The binder covers a helical surface on the cellobiose-specific IIA component of a Halanaerobium phosphotransferase system (PTS), where acidic side chains and several lysines lie among hydrophobic patches. Both the structures and the binding outcomes described here come from computation, not from experiment.

Target sequence: MMELQNALIEIISISGEVKKKFLKAVKYAKNNEFEQAEEIFNEAEDQLIKAHLKQTELIKQEANGDKIEGSLMLTHAQDHLMTAILLKDMAQEFIDLYDRFESE

Starting antibody Fv: VH: EVQLVESGGGLVQPGGSLRLSCAASGFTLRKHWMNWVRQAPGKGLEWVSWIKPRSDESYYADSVKGRFTISRDNAKNSLSLQMNSLRDEDTAVYYCARLSFSWDELGPDVWGQGTTVTVSS VL: DIQMTQSPSSVSASVGDRVTITCRASQGKDVVDAWYQQKPGKAPKFLIYAFPPPQSGVPSRFSGSGSGTDFTLTISSLQPEDFATYYCLQSNLYLITFGGGTKVEIK

Here is the predicted structure of the unmutated complex.
């Protein structure tokens, strides 16, 4: 299905972009630029939600009886999404840590 | 233990104002999408307002737009709903809710007990 | 606005019965679909996503199914603690809508 490949490419592209933004948010926080850190973090999170919803659409297709063929591209897309979600949570922890240093 | 506790409900006349508060414990409120949901007596649930994490960007149901304002107080770790120009149809139990975002979850995961607003002459 | 049509509005059933609740949404792409349970005098509580793999902490008698615009909640064997009102929800974080609710009454 050509729309499956487009969805996988979109998930990979968005996940890669948001990972860069989450790391940039940590870099902003390291430099005491917390307003910029929060702004870019929120942008990344908005994009990550869109990628997550695309994954949800694939789950709905499979639940509806449309078989999703396994492939290295599918595995690659899932790995990108999962690592982006983990990076979101870890980036938030680093921002909190840097914020604690500013408050002391 | 994650908790949300609403307060500030009461009896108010049409056209009046009321401010609801929602105290959060066990998590940092600023880091989550936070929401107000209401339920009129004997009726279903209605989404009223929500606010993005780390932002003042907020959203409202058409029925309350221009009259209600959602906000956060980071120092108190609390969410607020300022309700102005109240009408009879605003009578409801108002719930505060936290929205979860994870791999397989995207929706309200923690609710308060609710606070009752009654608008009547 | 997203329109949500939930049916039936109420059902009366016995312990052990199979109960099915249906929602139809005007929007079916790029959204999360979920079910909430509310007992009298209590706040709503998340129950299950409409299309999840099995989730820990949810009794196995609850299952979700359907397509992006039409989805169902099935209680395979109704228990006394399942007396509640059930709501469907559809959300993309920018638009969030509940269905009208289904009151499940146990005889």

Numbering runs sequentially along each chain. Binder residues are marked heavy or light, and all others belong to the target. Each trial starts from, and is compared with, the best design so far, called the reference.

What happens when heavy W103Y is paired with light V31T?

Predicted binding is essentially unchanged. The tyrosine rests on target M82 and I85 as the tryptophan does, and adds a backbone hydrogen bond with H52. The threonine keeps the backbone bond with K60 and makes another hydrogen bond to it. These additions bring no clear benefit, so the starting design remains the reference.

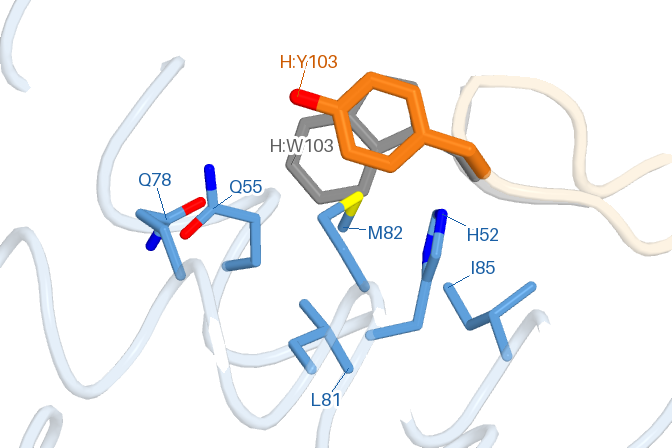
Heavy W103Y is shown near target H52, M82 and I85, with the old side chain gray, the new one orange and target residues blue. In every panel, a dashed line is a polar contact in that particular model; the discussion ignores those that don't recur across predictions.

How does heavy W103Y fare alone?

It scores about level with the reference. Tyrosine preserves the packing against M82 and I85 and forms hydrogen bonds with H52, Q55 and Q78. The new polar contacts may only offset the smaller ring and the cost of shedding water.

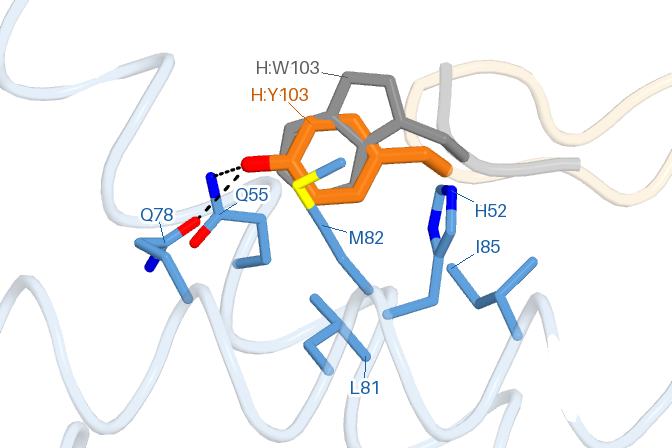
Heavy W103Y appears among target H52, Q55, Q78, M82 and I85.

What comes of heavy P53L with light V31Y?

Predicted affinity stays about the same. Leucine trades proline's backbone bond with N42 for packing against F41 and E45, while neighboring heavy R54 loses its salt bridge to E45. The light-chain tyrosine simply retains the backbone bond with K60. Gains, including a salt bridge from heavy K31 to target E93, plausibly balance the losses.

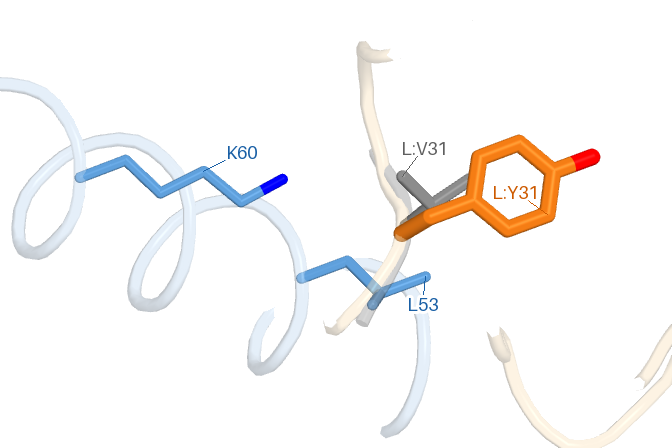
Light V31Y is drawn with target L53 and K60.

What do light D30M and light L93G do together?

The pair is computed to be unfavorable. The aspartate, although close to negatively charged E57, makes a backbone bond with it and a salt bridge to K54; methionine finds no lasting partner. Glycine gives up leucine's hydrophobic contact with I49. Either loss could matter, and this trial cannot separate them.

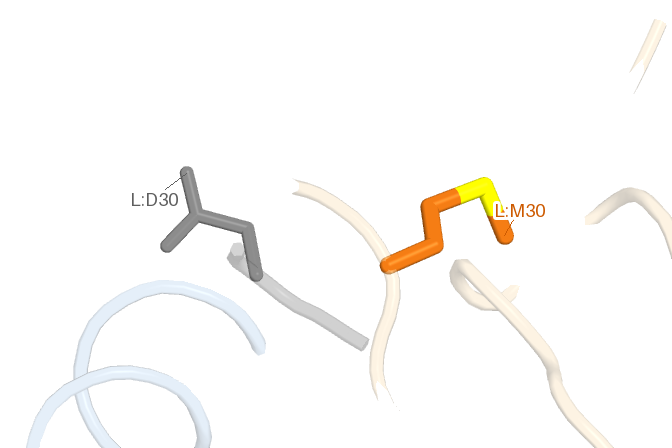
Light D30M is shown with the old binder overlaid on the new pose and no target residue near enough to draw.

What is the effect of heavy K52R?

Predicted binding is improved. In the second heavy-chain binding loop, lysine forms a salt bridge with D46 alone, whereas arginine bridges both E45 and D46 and lies against N42. Its broad guanidinium group probably suits adjacent carboxylates better than lysine's compact amine. This design becomes the reference.

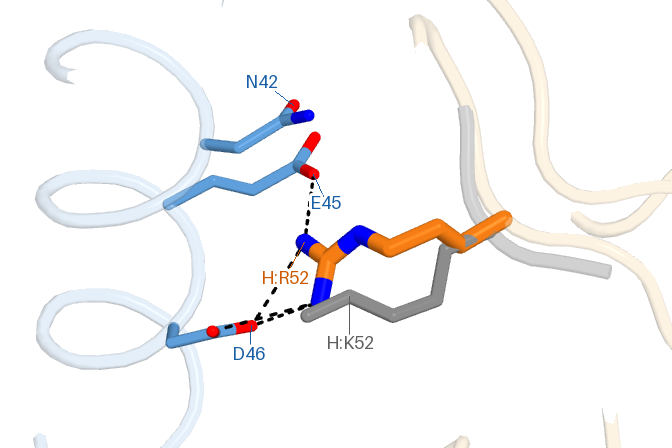
Heavy K52R sits beside target N42, E45 and D46.

How does heavy W103Y behave in this new reference?

Predicted binding hardly changes. Here the tryptophan has a backbone bond with H52 and touches M82 and I85, while tyrosine keeps only the M82 contact. The position seems to tolerate either aromatic ring, and tryptophan stays.

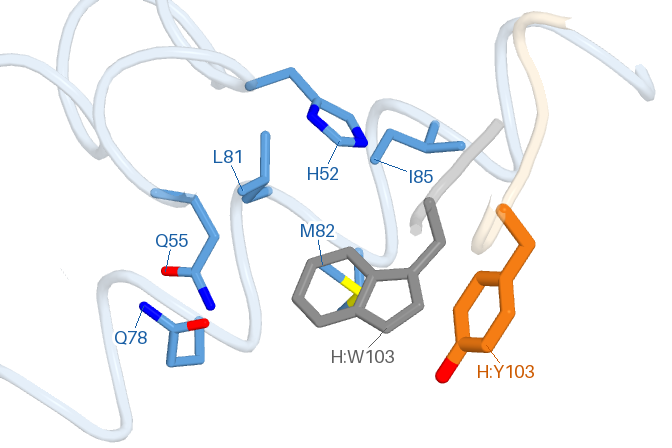
Heavy W103Y is seen with target H52, M82 and I85.

What follows from light D30R?

Predicted affinity is much lower. The salt bridge to K54 and the backbone bond with E57 disappear, and arginine settles on nothing in their place. Together with the methionine trial, this suggests that the first light-chain loop benefits from an acid facing K54, which may also repel a positive replacement.

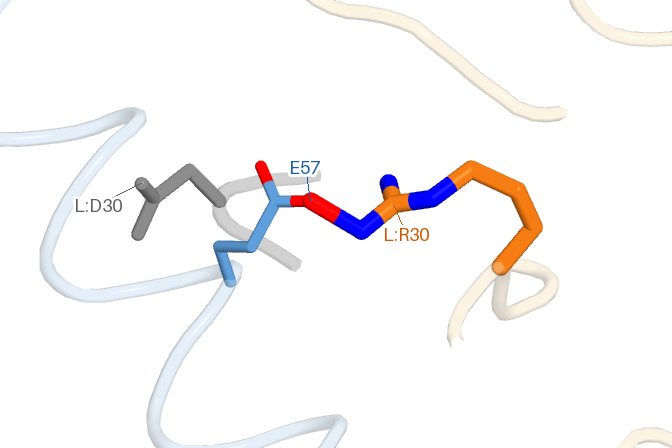
Light D30R appears near target E57, with the old binder overlaid on the new pose.

What about heavy R30S?

The design scores roughly the same as the reference. Arginine's salt bridge to E38 is lost, and serine makes no persistent contact. That bridge apparently contributes little, as is common when water competes for surface charges. The arginine is retained.

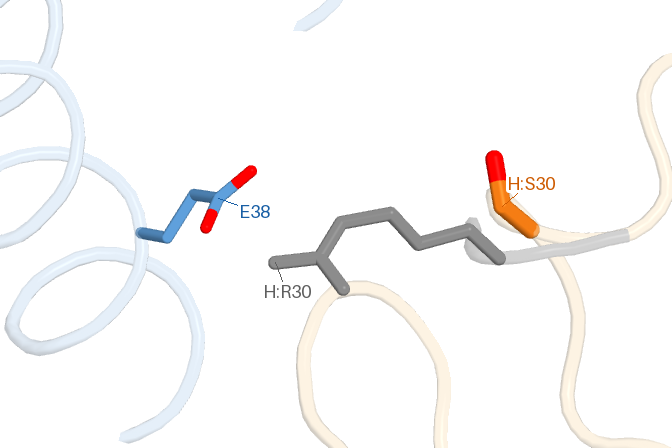
Heavy R30S is drawn with target E38.

How do heavy S55G and light G28A compare with the reference?

Together they score below it. The serine only grazes N42, and glycine loses even that; light position 28 stays at the fringe of E57 and K60. Elsewhere, new salt bridges form, but heavy P53 loses its backbone bond with N42 and heavy R54 leaves F41. Adding or removing glycine may alter loop shape, though the contacts give no clear explanation.

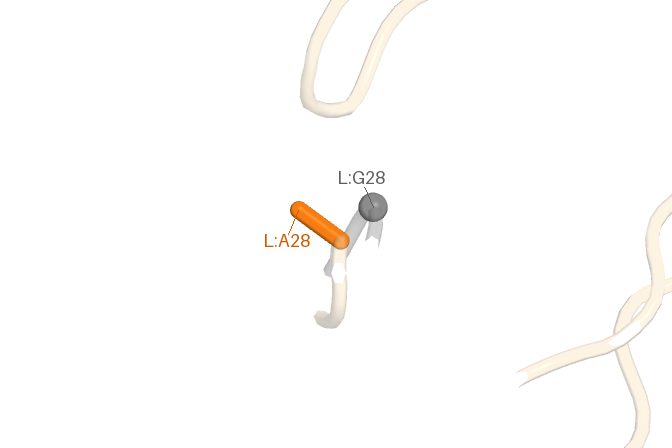
Light G28A is shown with no target residue close enough to draw.

What does heavy W33Y do?

Predicted binding is reduced. Tryptophan only brushes E45, D46 and I49 in the reference. Tyrosine gains a hydrogen bond to D46, but heavy R52 loses its packing against N42, as does light Y94 against I49. The larger ring may help position its neighbors.

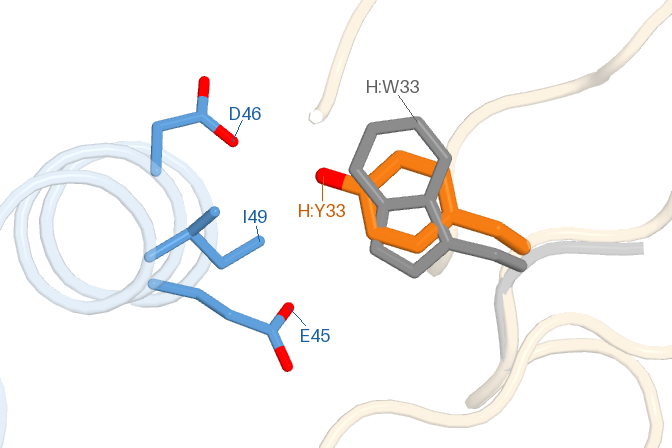
Heavy W33Y lies near target E45, D46 and I49.

And heavy W33Y combined with light G28D?

This too is computed to be unfavorable. The tyrosine bonds to D46 and now also meets I49, while light Y94 loses both those partners and heavy R52 again loses its N42 packing. The aspartate, like the glycine before it, scarcely reaches E57 and K60. The result fits a cost from the tyrosine, leaving the aspartate's own effect uncertain.

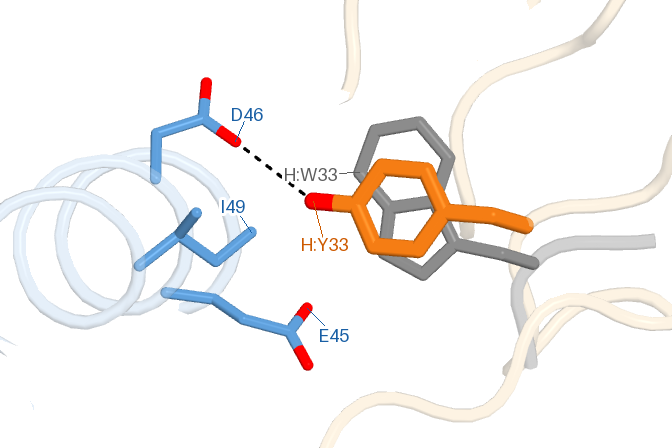
Target E45, D46 and I49 are drawn around heavy W33Y.

What happens with heavy R54M and light Y94T?

Predicted affinity is higher. Methionine gives up arginine's salt bridge to E45 and hydrogen bonds to N42 and Q92, and nestles against F41, Q92 and I95. A flexible nonpolar side chain plausibly suits this partly hydrophobic patch. Threonine drops tyrosine's contacts with D46 and I49, while heavy K31 gains a backbone bond with Q92 and a salt bridge to E93. Neither replacement can be credited alone, and both enter the reference.

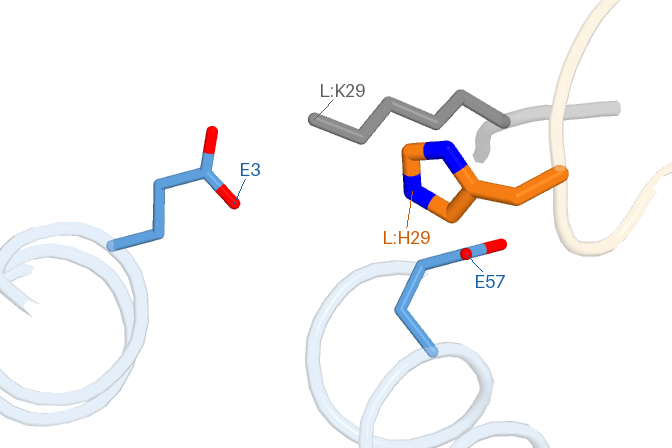
Light K29H, a replacement from a separate trial, is shown near target E3 and E57, with the variant overlaid on the earlier pose.

That separate trial, light K29H with light N92I, comes just before heavy R54M and light Y94T; how does it fare?

It scores far below its reference, which carries only heavy K52R. The original lysine only skims E3 and E57, and the asparagine I49 and L53. The variant cannot be placed reliably on the target, so contacts cannot explain the drop or assign it to either replacement. Neither is kept, and the design with heavy R54M and light Y94T goes forward.

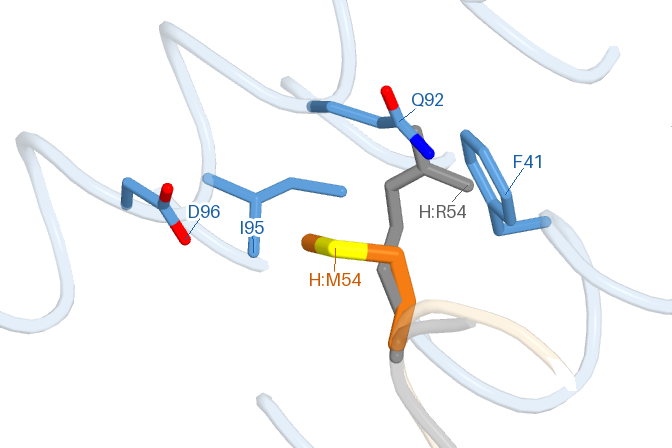
Heavy R54M appears with target F41, Q92 and I95, with the old binder overlaid on the new pose.

What results from light K29S with light L93F?

Predicted binding is about unchanged. Serine loosens lysine's contact with E57, and phenylalanine covers I49 as leucine does. The extra bulk offers no evident advantage in this pairing, and the reference stands.

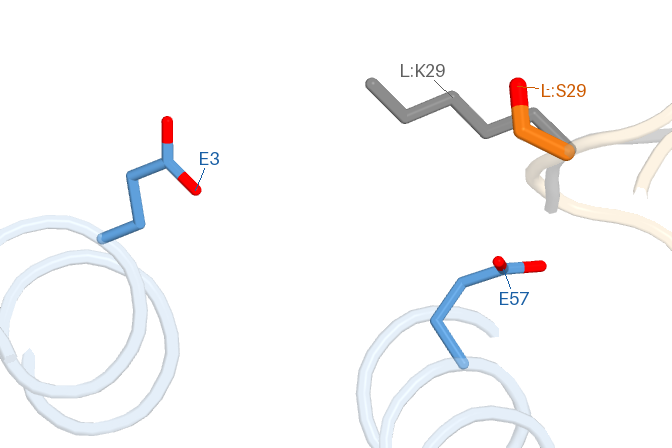
Light K29S is shown beside target E3 and E57.

How does heavy K31H fare?

It scores above the reference. Histidine forgoes lysine's salt bridges to E93 and D96 but keeps the backbone bond with Q92, fits against Q92, E93 and D96, and hydrogen-bonds to D96. A compact polar ring may suit this spot better than a long charged chain, despite the nearby acids. The replacement is carried forward.

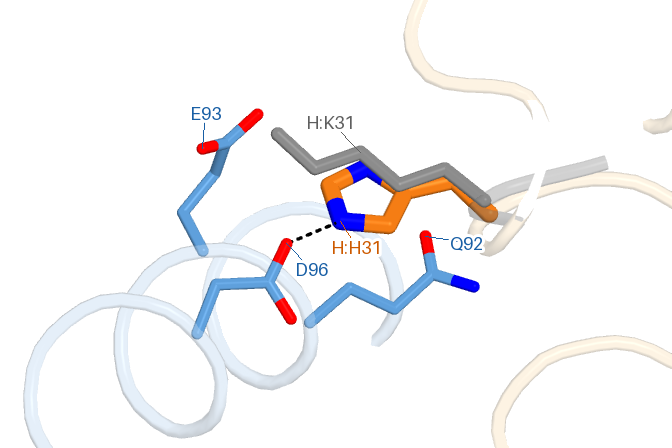
Heavy K31H sits by target Q92, E93 and D96.

What is the effect of light K29F?

Predicted affinity is little changed. Phenylalanine leans on E57 just as lysine does, suggesting that positive charge matters little here. The reference keeps its lysine.

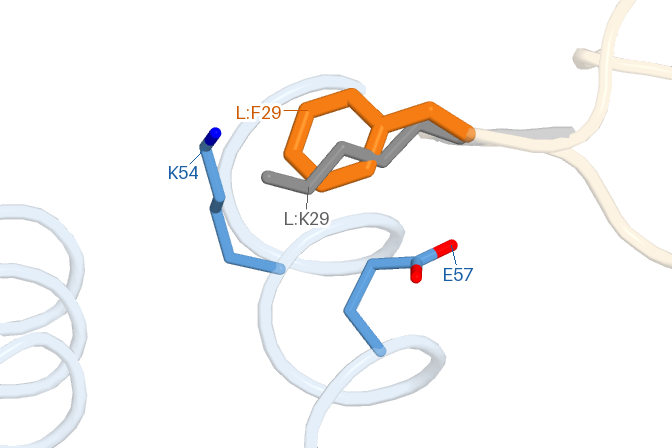
Light K29F is drawn with target K54 and E57.

What does heavy F101Y do?

It is computed to be about neutral. In the third heavy-chain loop, phenylalanine lies among L48, I49, H52 and K88. Tyrosine keeps L48 and K88 but exchanges I49 and H52 for packing and a hydrogen bond with E45. The trade appears even, and phenylalanine stays.

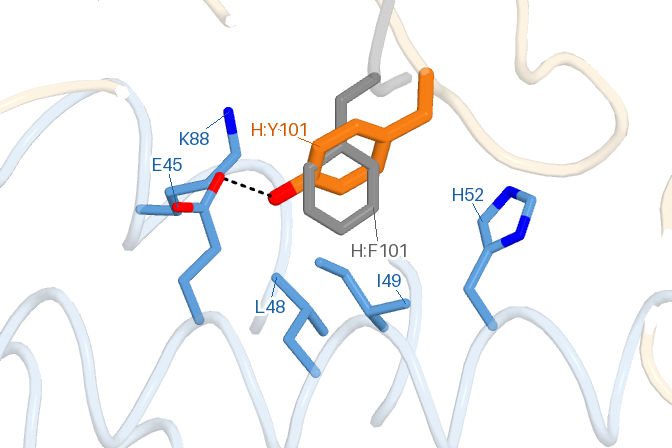
Heavy F101Y appears among target E45, L48, I49, H52 and K88.

Which design comes out best overall?

It carries heavy K31H, heavy K52R, heavy R54M and light Y94T. Its predicted binding is greatly improved over the start, and its interface is modelled with confidence.

Final sequence: VH: EVQLVESGGGLVQPGGSLRLSCAASGFTLRHHWMNWVRQAPGKGLEWVSWIRPMSDESYYADSVKGRFTISRDNAKNSLSLQMNSLRDEDTAVYYCARLSFSWDELGPDVWGQGTTVTVSS VL: DIQMTQSPSSVSASVGDRVTITCRASQGKDVVDAWYQQKPGKAPKFLIYAFPPPQSGVPSRFSGSGSGTDFTLTISSLQPEDFATYYCLQSNLTLITFGGGTKVEIK

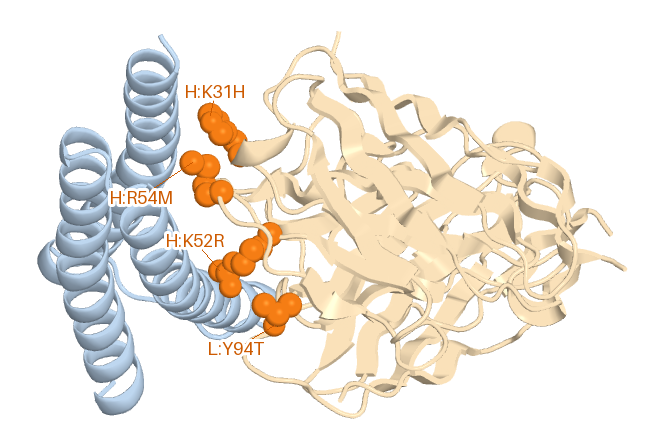
The whole final complex shows the target in pale blue, the binder in pale orange and the side chains that differ from the start as orange spheres.

What does this target want from a binder?

The predictions favor arginine at heavy 52 to span target E45 and D46, histidine at heavy 31 against Q92, E93 and D96, and aspartate at light 30 facing K54. Methionine at heavy 54, beside F41 and I95, is favored in combination with threonine at light 94. Aromatic rings at heavy 101 and 103 cover the hydrophobic surface around L48, I49 and M82, with tyrosine tolerated at either, whereas heavy 33 does better with tryptophan.

They argue against a positive charge at light 30, and against the pairs light D30M with light L93G, heavy S55G with light G28A, and especially light K29H with light N92I. An extra hydrogen bond or salt bridge does not by itself raise predicted affinity; how a side chain fits its patch and affects its neighbors appears to matter more.